The target is a bacterial tetratricopeptide repeat protein, or possibly one domain of it: MAIQHLQALELAAQGDWNGAHRLIQNYEDSFACMIHGYLHYVEGDKGNAAYWYQRAGRSVPASSLSEEFDRLYNLAKQI

The starting binder is a nanobody of 112 residues: EVQLVESGGGLVQAGGSLRLSCVASGIIVEDSLMAWYRQPPGNERDWVATIVAGYTFYADSVKGRFTVSRDNAKNTLYLQMNSLEPEDTATYYCWDQYSKIWGQGTLVTVSS

Predicted complex (target, then binder):
């Protein structure tokens, strides 16, 4: 539940993109889709990033990568 | 062009301290996820510490001994290493998630 969102972001912070992606791809709630989109955005895969953010009902953020991590991580900690 | 330049490595006795620097150009350190990795002799590169936004993360093996920080005005990443152990001997690299660029590394040798 909330722990998988937090865990995925923590794996991403460790530079373990594959581990983060492998974990979050198993979930399809809106928050998981945003994290999934974020992982693709970090990787420079703008097409997949847009796809996953759109599944969460959002556009790809205009903020910096560090600002988006901050928003997602704060959300994950509150769940 | 992105460039990361590590410095501050050297020979130190166990229990000692070192501070590593990573000067960045071509990116804004504050806007990215910046990390330190290390590669012990004959081993793979291991994650050490990350700084992103206002958060820091540490590998269990260095938690409480190492501190990652940055100076945004100098566009520089730091790693303060205290209570060094022989097992900390490695080439230390800084890494930028935004550009995917690695520095050339700085060697730290901890003698017992």
């Amino acid at each position: 539940m909330a722990i998988q969102h937090l865990q995925a972001l923590e794996l991403a912070a460790q530079g373990d993109w594959n581990g983060a992606h492998r974990l979050i791809q198993n979930y399809e709630d809106s928050f998981a889709c945003m994290i999934h989109g974020y992982l693709h955005y970090v990787e420079g895969d703008k097409g997949n990033a847009a796809y996953w953010y759109q599944r969460a009902g959002r556009s790809v953020p205009a903020s910096s990568l560090s600002e988006e991590f901050d928003r997602l991580y704060n959300l994950a900690k509150q769940i | 062009e992105v460039q990361l330049v590590e410095s501050g490595g050297g020979l130190v006795q166990a229990g000692g301290s070192l501070r590593l620097s990573c000067v960045a150009s071509g990116i804004i350190v504050e806007d990215s996820l910046m990390a330190w990795y290390r590669q012990p002799p004959g081993n793979e590169r291991d994650w050490v510490a990350t700084i992103v936004a206002g958060y820091t993360f540490y590998a269990d093996s260095v938690k409480g001994r190492f501190t990652v920080s940055r100076d945004n005005a100098k566009n520089t990443l730091y790693l303060q290493m205290n209570s060094l152990e022989p097992e900390d001997t490695a080439t230390y690299y800084c890494w930028d998630q935004y550009s995917k660029i690695w520095g050339q590394g700085t060697l730290v040798t901890v003698s017992s």

The site is largely helical. It brings together target A13 and Q14, target V42, and a stretch from target S64 to K77 in which nonpolar L65 and F69 lie among acidic E67 and D70. Numbering is sequential along each chain, with no antibody scheme, and residues belong to the binder unless assigned to the target.

All structures and effects on binding are predicted from computer models, and none is measured. Each step mutates the parent sequence, the best design up to that point.

The first step, E30L/Y98M, is predicted to roughly match the parent sequence, which is retained. Position 30 in CDR1 hydrogen-bonds to target S66 through its backbone, as either glutamate or leucine can. In CDR3, methionine keeps the tyrosine's contact with target L65 and also reaches target V42, without evident net benefit.

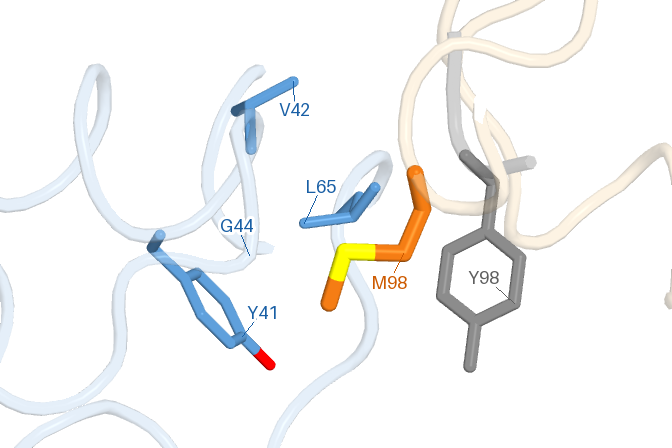
Y98M beside target Y41, V42, G44 and L65, with the old side chain gray, the new one orange and the target blue. Here and below, any dashes link polar atoms that lie close in one sampled model; the text goes by what most predictions agree on, which may be fewer bonds.

Under A53D/F57R, the modelled interaction is strongly disfavoured. In the parent's CDR2, A53 rests against target D70, and F57 lies across target A13, F69 and Y73. The variant cannot be placed reliably, but an acid beside an acid and a charge on a nonpolar patch are both plausible liabilities.

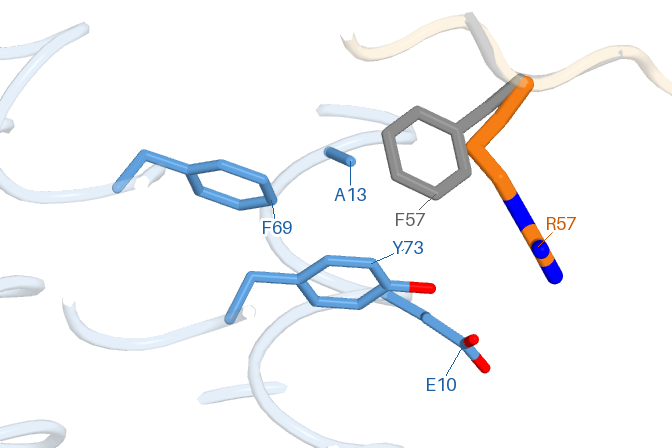
F57R overlaid on the parent's pose, with target E10, A13, F69 and Y73.

As a set, L33I/T50I/V52E is expected to bind far less tightly than the parent sequence. L33 and T50 both touch target A13, T50 also hydrogen-bonds to its backbone, and V52 meets target S66 and F69. No dependable pose emerges. Removing the threonine hydroxyl or burying a carboxylate at position 52 could account for the loss.

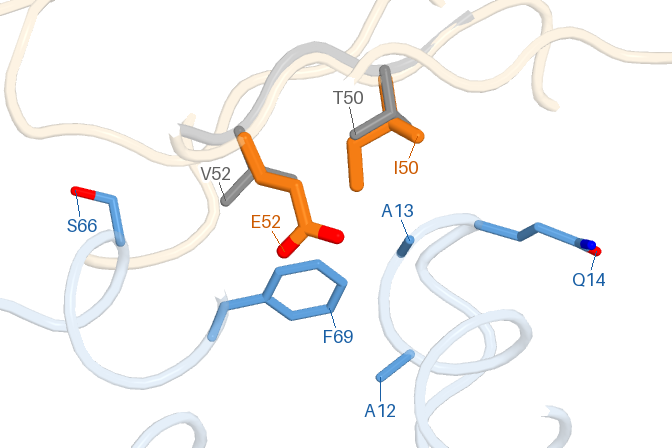
V52E and T50I superimposed on the parent's pose, near target A12, A13, Q14, S66 and F69.

Introduce I28E/G54S/Y98F and predicted binding improves, making this the parent sequence. Position 28 has no lasting contact before or after, and S54 only grazes target D70. Where Y98 touched target L65, F98 spreads over target V42, L65 and S66, suggesting that a ring without a hydroxyl suits this mostly nonpolar patch. The gain belongs to the whole set, and comes although Y55 loses its packing against target F69 and its hydrogen bond to target D70.

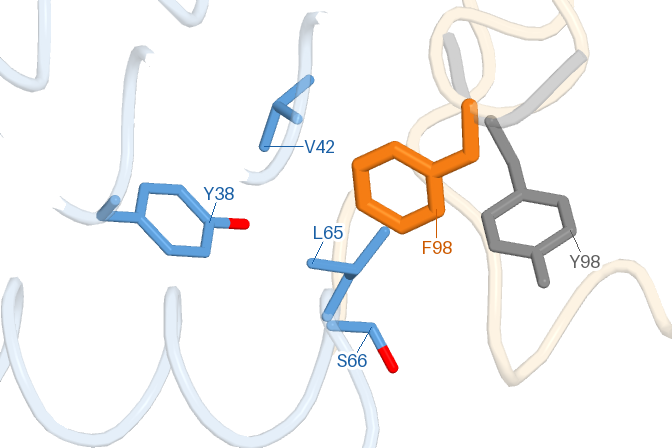
Y98F among target Y38, V42, L65 and S66.

The pair D31T/S54T underperforms the parent sequence in the prediction. T31 preserves the backbone hydrogen bond to target S66 and adds contact with target S64, while T54 skims target D70 as serine did. These contacts do not explain the decline.

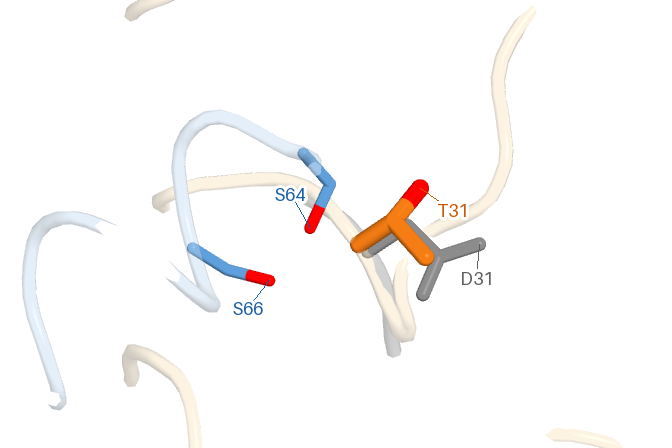
D31T next to target S64 and S66.

With D31T/F57L, association is computed to be heavily disfavoured. Position 31 again keeps its backbone bond to target S66. Leucine, however, gives up the phenylalanine's contacts with target A13, F69 and Y73 and meets target E10 instead. Hydrophobicity alone may be insufficient here, since a branched side chain lacks a ring's broad, flat face.

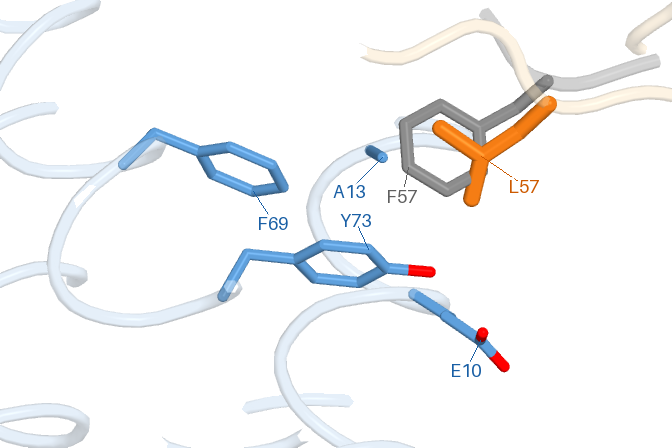
F57L with target E10, A13, F69 and Y73.

The T50I/S54D variant is expected to hold the target much less tightly than the parent does, and its placement is uncertain. Isoleucine cannot reproduce the hydrogen bond from T50 to the backbone of target A13, and aspartate would bring negative charge near target D70. Both variants containing T50I fare badly, though neither isolates it.

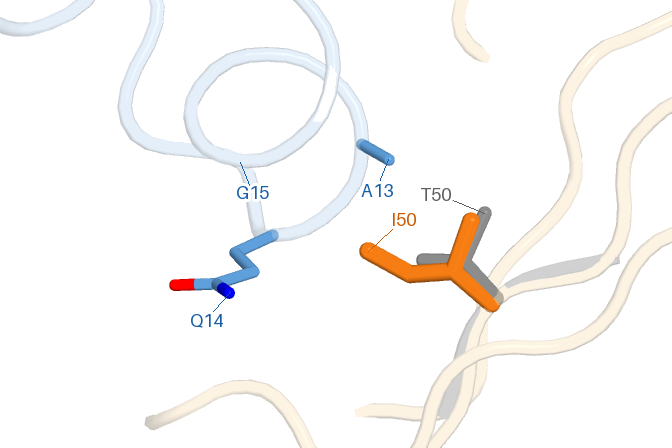
T50I laid onto the parent's pose, beside target A13, Q14 and G15.

Introduce A53E/F98Y and the result is a decline in predicted binding. Alanine touched only target D70, whereas E53 also lies against target S66 and E67, hydrogen-bonding to the former and to the backbone of the latter. Elsewhere, W95 gains contact with target W17 and Q97 bonds to target Y38. Yet E53 sits close to the like charge of target E67, and Y98 keeps only a glancing contact with target L65. Repulsion and lost packing may outweigh the additions.

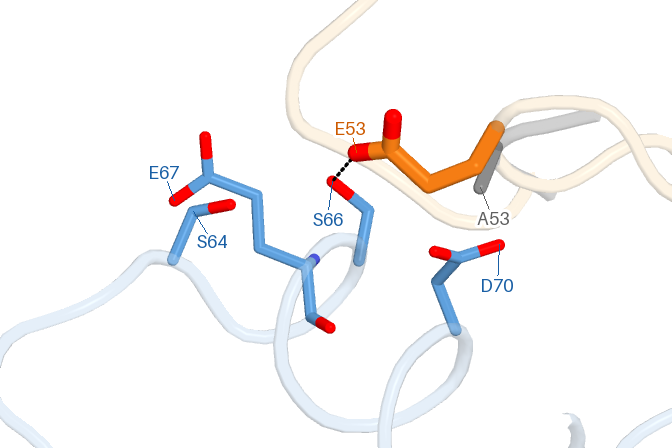
A53E near target S64, S66, E67 and D70.

The set A53V/F57K falls far below the parent sequence in computed binding and yields no trustworthy pose. Valine adds bulk where alanine met target D70. Lysine, like arginine earlier, offers a flexible, charged chain to target A13, F69 and Y73, which probably prefer the nonpolar ring.

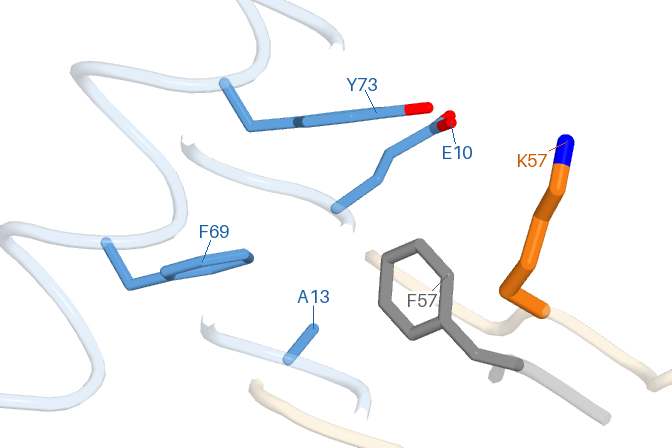
F57K with target E10, A13, F69 and Y73.

Under S54T/F57Y, the interaction is predicted to be sharply disfavoured. T54 loses the faint contact with target D70. Y57 keeps target A13 but exchanges target F69 and Y73 for target Q14, as though the added hydroxyl displaced the ring. Y55 regains its contact with target F69 and its bond to target D70, without rescuing the design.

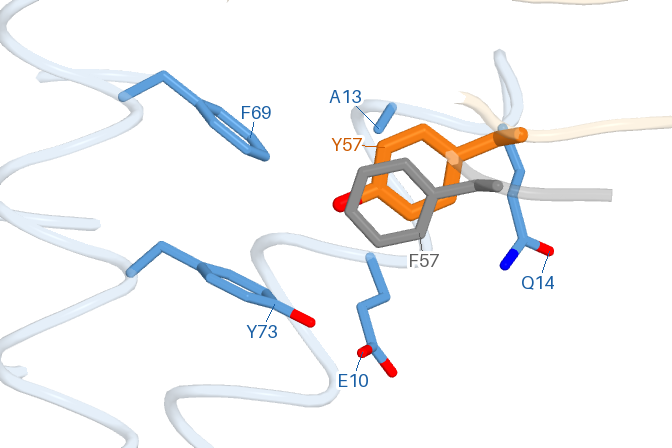
F57Y among target E10, A13, Q14, F69 and Y73.

Taken together, A53T/Y55D is expected to bind far more weakly than the parent sequence. Y55 lies along target D70, Y73 and K77 and hydrogen-bonds to target N74. Aspartate would remove that aromatic surface and put an acid near target D70, which also neighbours the enlarged residue 53. With no reliable pose, this remains an inference.

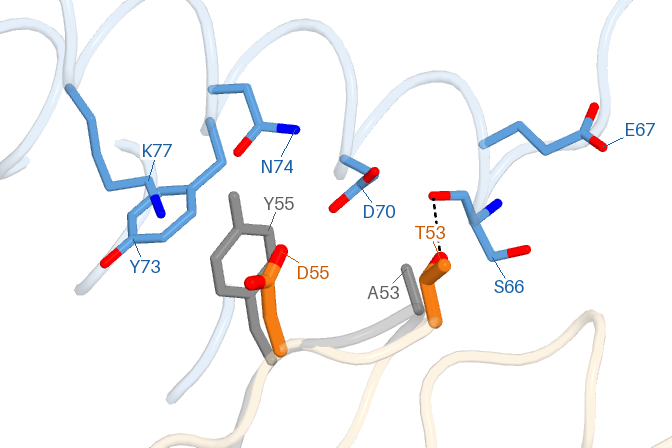
Y55D and A53T with target S66, E67, D70, Y73, N74 and K77.

Introduce S32G/Y55E/F57N and modelled binding drops steeply, leaving no well-defined arrangement. S32 only brushes target S66, so the likelier cause is the replacement of both CDR2 rings that meet target Y73, one of them by another acid near target D70.

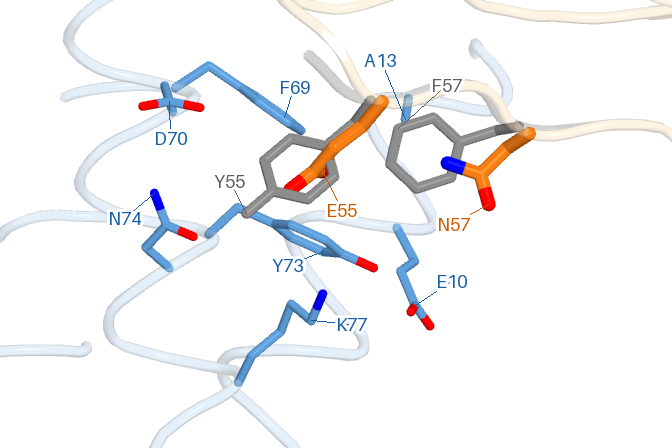
Y55E and F57N overlaid on the parent's pose, with target A13, F69, D70, Y73 and their neighbours.

The pair V29L/A53R is predicted to outperform the parent sequence and replaces it. Neither residue at position 29 makes a steady contact. Arginine keeps the alanine's contact with target D70 and extends along target S66 and E67, forming a hydrogen bond to the serine and a salt bridge to the glutamate. E53 reached the same residues in a poorer design, which suggests that the sign of the charge matters, although each mutation had a companion.

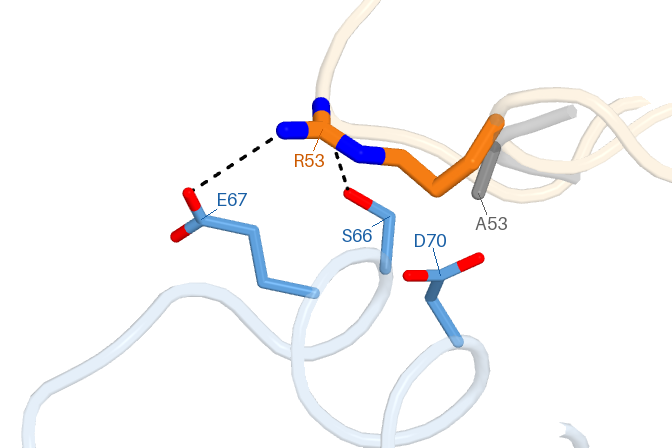
A53R beside target S66, E67 and D70.

With L29I/F98Y, the computed interaction is disfavoured. Position 29 still has no persistent contact, while tyrosine retains target L65 and loses target V42 and S66. A backbone hydrogen bond gained between E30 and target S66 does not compensate. The hydroxyl at position 98 again accompanies reduced packing and a poorer result.

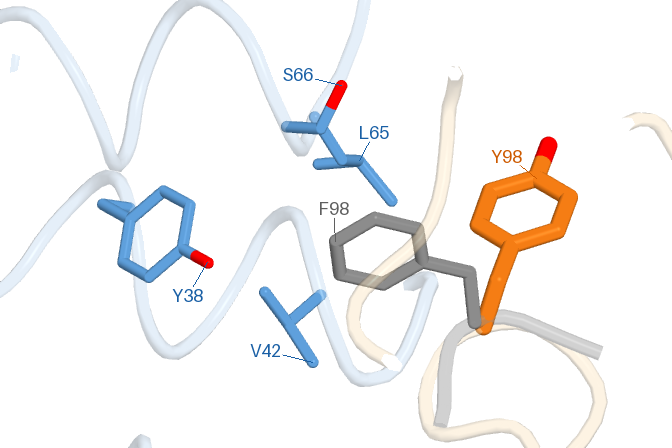
F98Y among target Y38, V42, L65 and S66.

The D31Y/Y55H variant is expected to bind more tightly than the parent sequence and is carried forward. Y31 keeps the backbone bond to target S66 and adds packing against target S64 and E67, while removing an acid from an acidic neighbourhood. The smaller H55 gives up target N74 and K77, stays against target D70 and Y73, and gains contact with target F69 and a hydrogen bond to target D70. Either mutation could supply the benefit, which survives the loss of the bond from R53 to target S66.

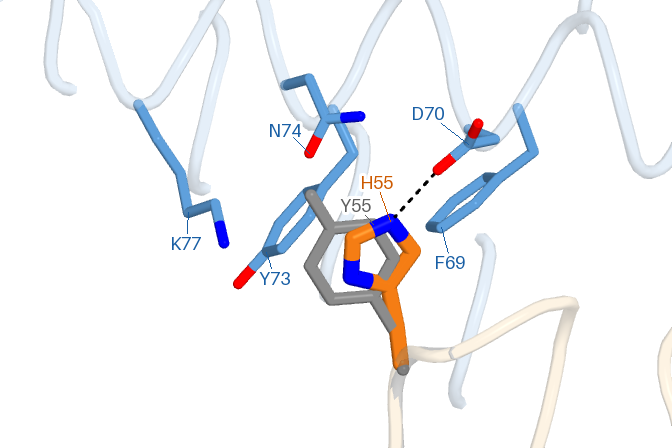
Y55H with target F69, D70, Y73, N74 and K77.

Introduce V52I/R53K and predicted binding weakens. Position 52 still meets target S66 and F69, and position 53 still meets target S66, E67 and D70, so the contacts offer no explanation. Isoleucine may crowd its place, or lysine may substitute imperfectly for arginine's flat guanidinium group.

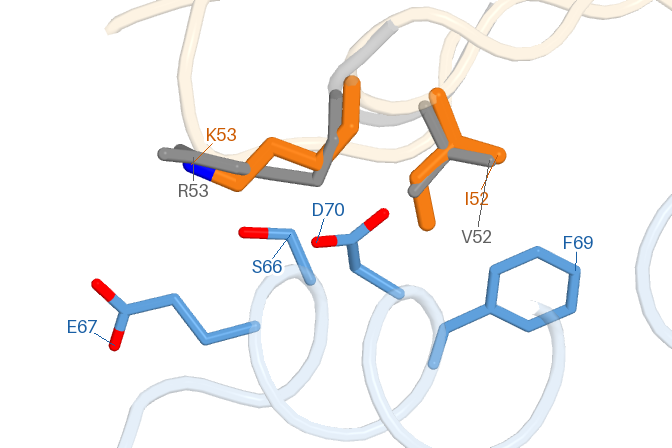
R53K and V52I near target S66, E67, F69 and D70.

The double reversion R53A/H55Y stands far below the parent sequence in predicted binding. Alanine touches target D70 but cannot reach target S66 or E67, and tyrosine loses the histidine's contact with target F69 and bond to target D70. The changes spread: hydrogen bonds from Y31 to target S66 and from Y37 to target Q14 disappear, as does contact between F57 and target E10. L33 and Q97 now meet target W17, and E30 bonds to target S66, suggesting a shift to a less favourable seating.

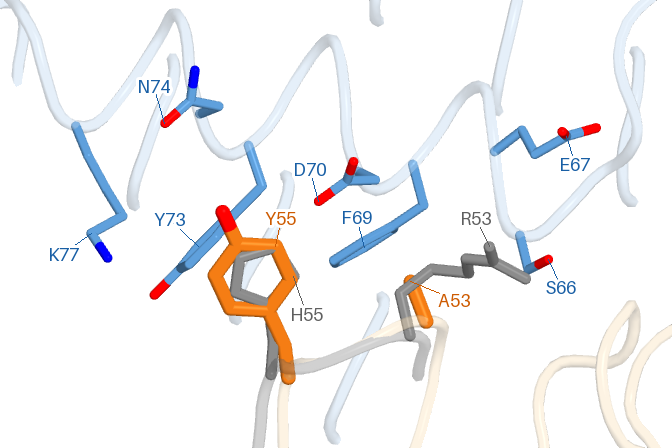
H55Y and R53A with target S66, E67, F69, D70, Y73, N74 and K77.

The best design carries I28E/V29L/D31Y/A53R/G54S/Y55H/Y98F, has a confidently modelled interface, and is predicted to bind far better than the starting nanobody: EVQLVESGGGLVQAGGSLRLSCVASGIELEYSLMAWYRQPPGNERDWVATIVRSHTFYADSVKGRFTVSRDNAKNTLYLQMNSLEPEDTATYYCWDQFSKIWGQGTLVTVSS

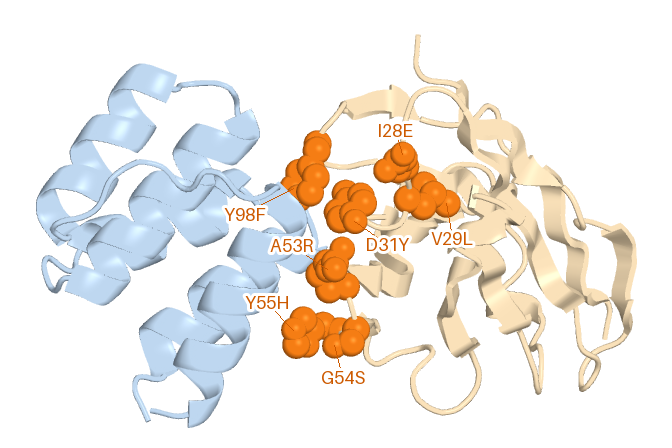
The final complex, with the target pale blue, the binder pale orange and the side chains that differ from the start as orange spheres.

Against this target, the predictions favour phenylalanine at position 57, on target A13, F69 and Y73, and at position 98, on target V42 and L65. Along the acidic stretch around target E67 and D70, they favour tyrosine at 31, arginine at 53 and histidine at 55, with a compact valine at 52. Hydrogen bonds from Y37, T50, Q97 and K100 to the target's backbone, with packing by W47 and W95, complete the modelled interface.

They disfavour acids at positions 52 to 55, a hydroxyl on the ring at 57 or 98, nonaromatic residues at 57, and loss of the hydroxyl at 50. Because every step combines mutations, these preferences are best supported where they recur, above all in keeping F57 and keeping negative charge away from the target's acidic helix.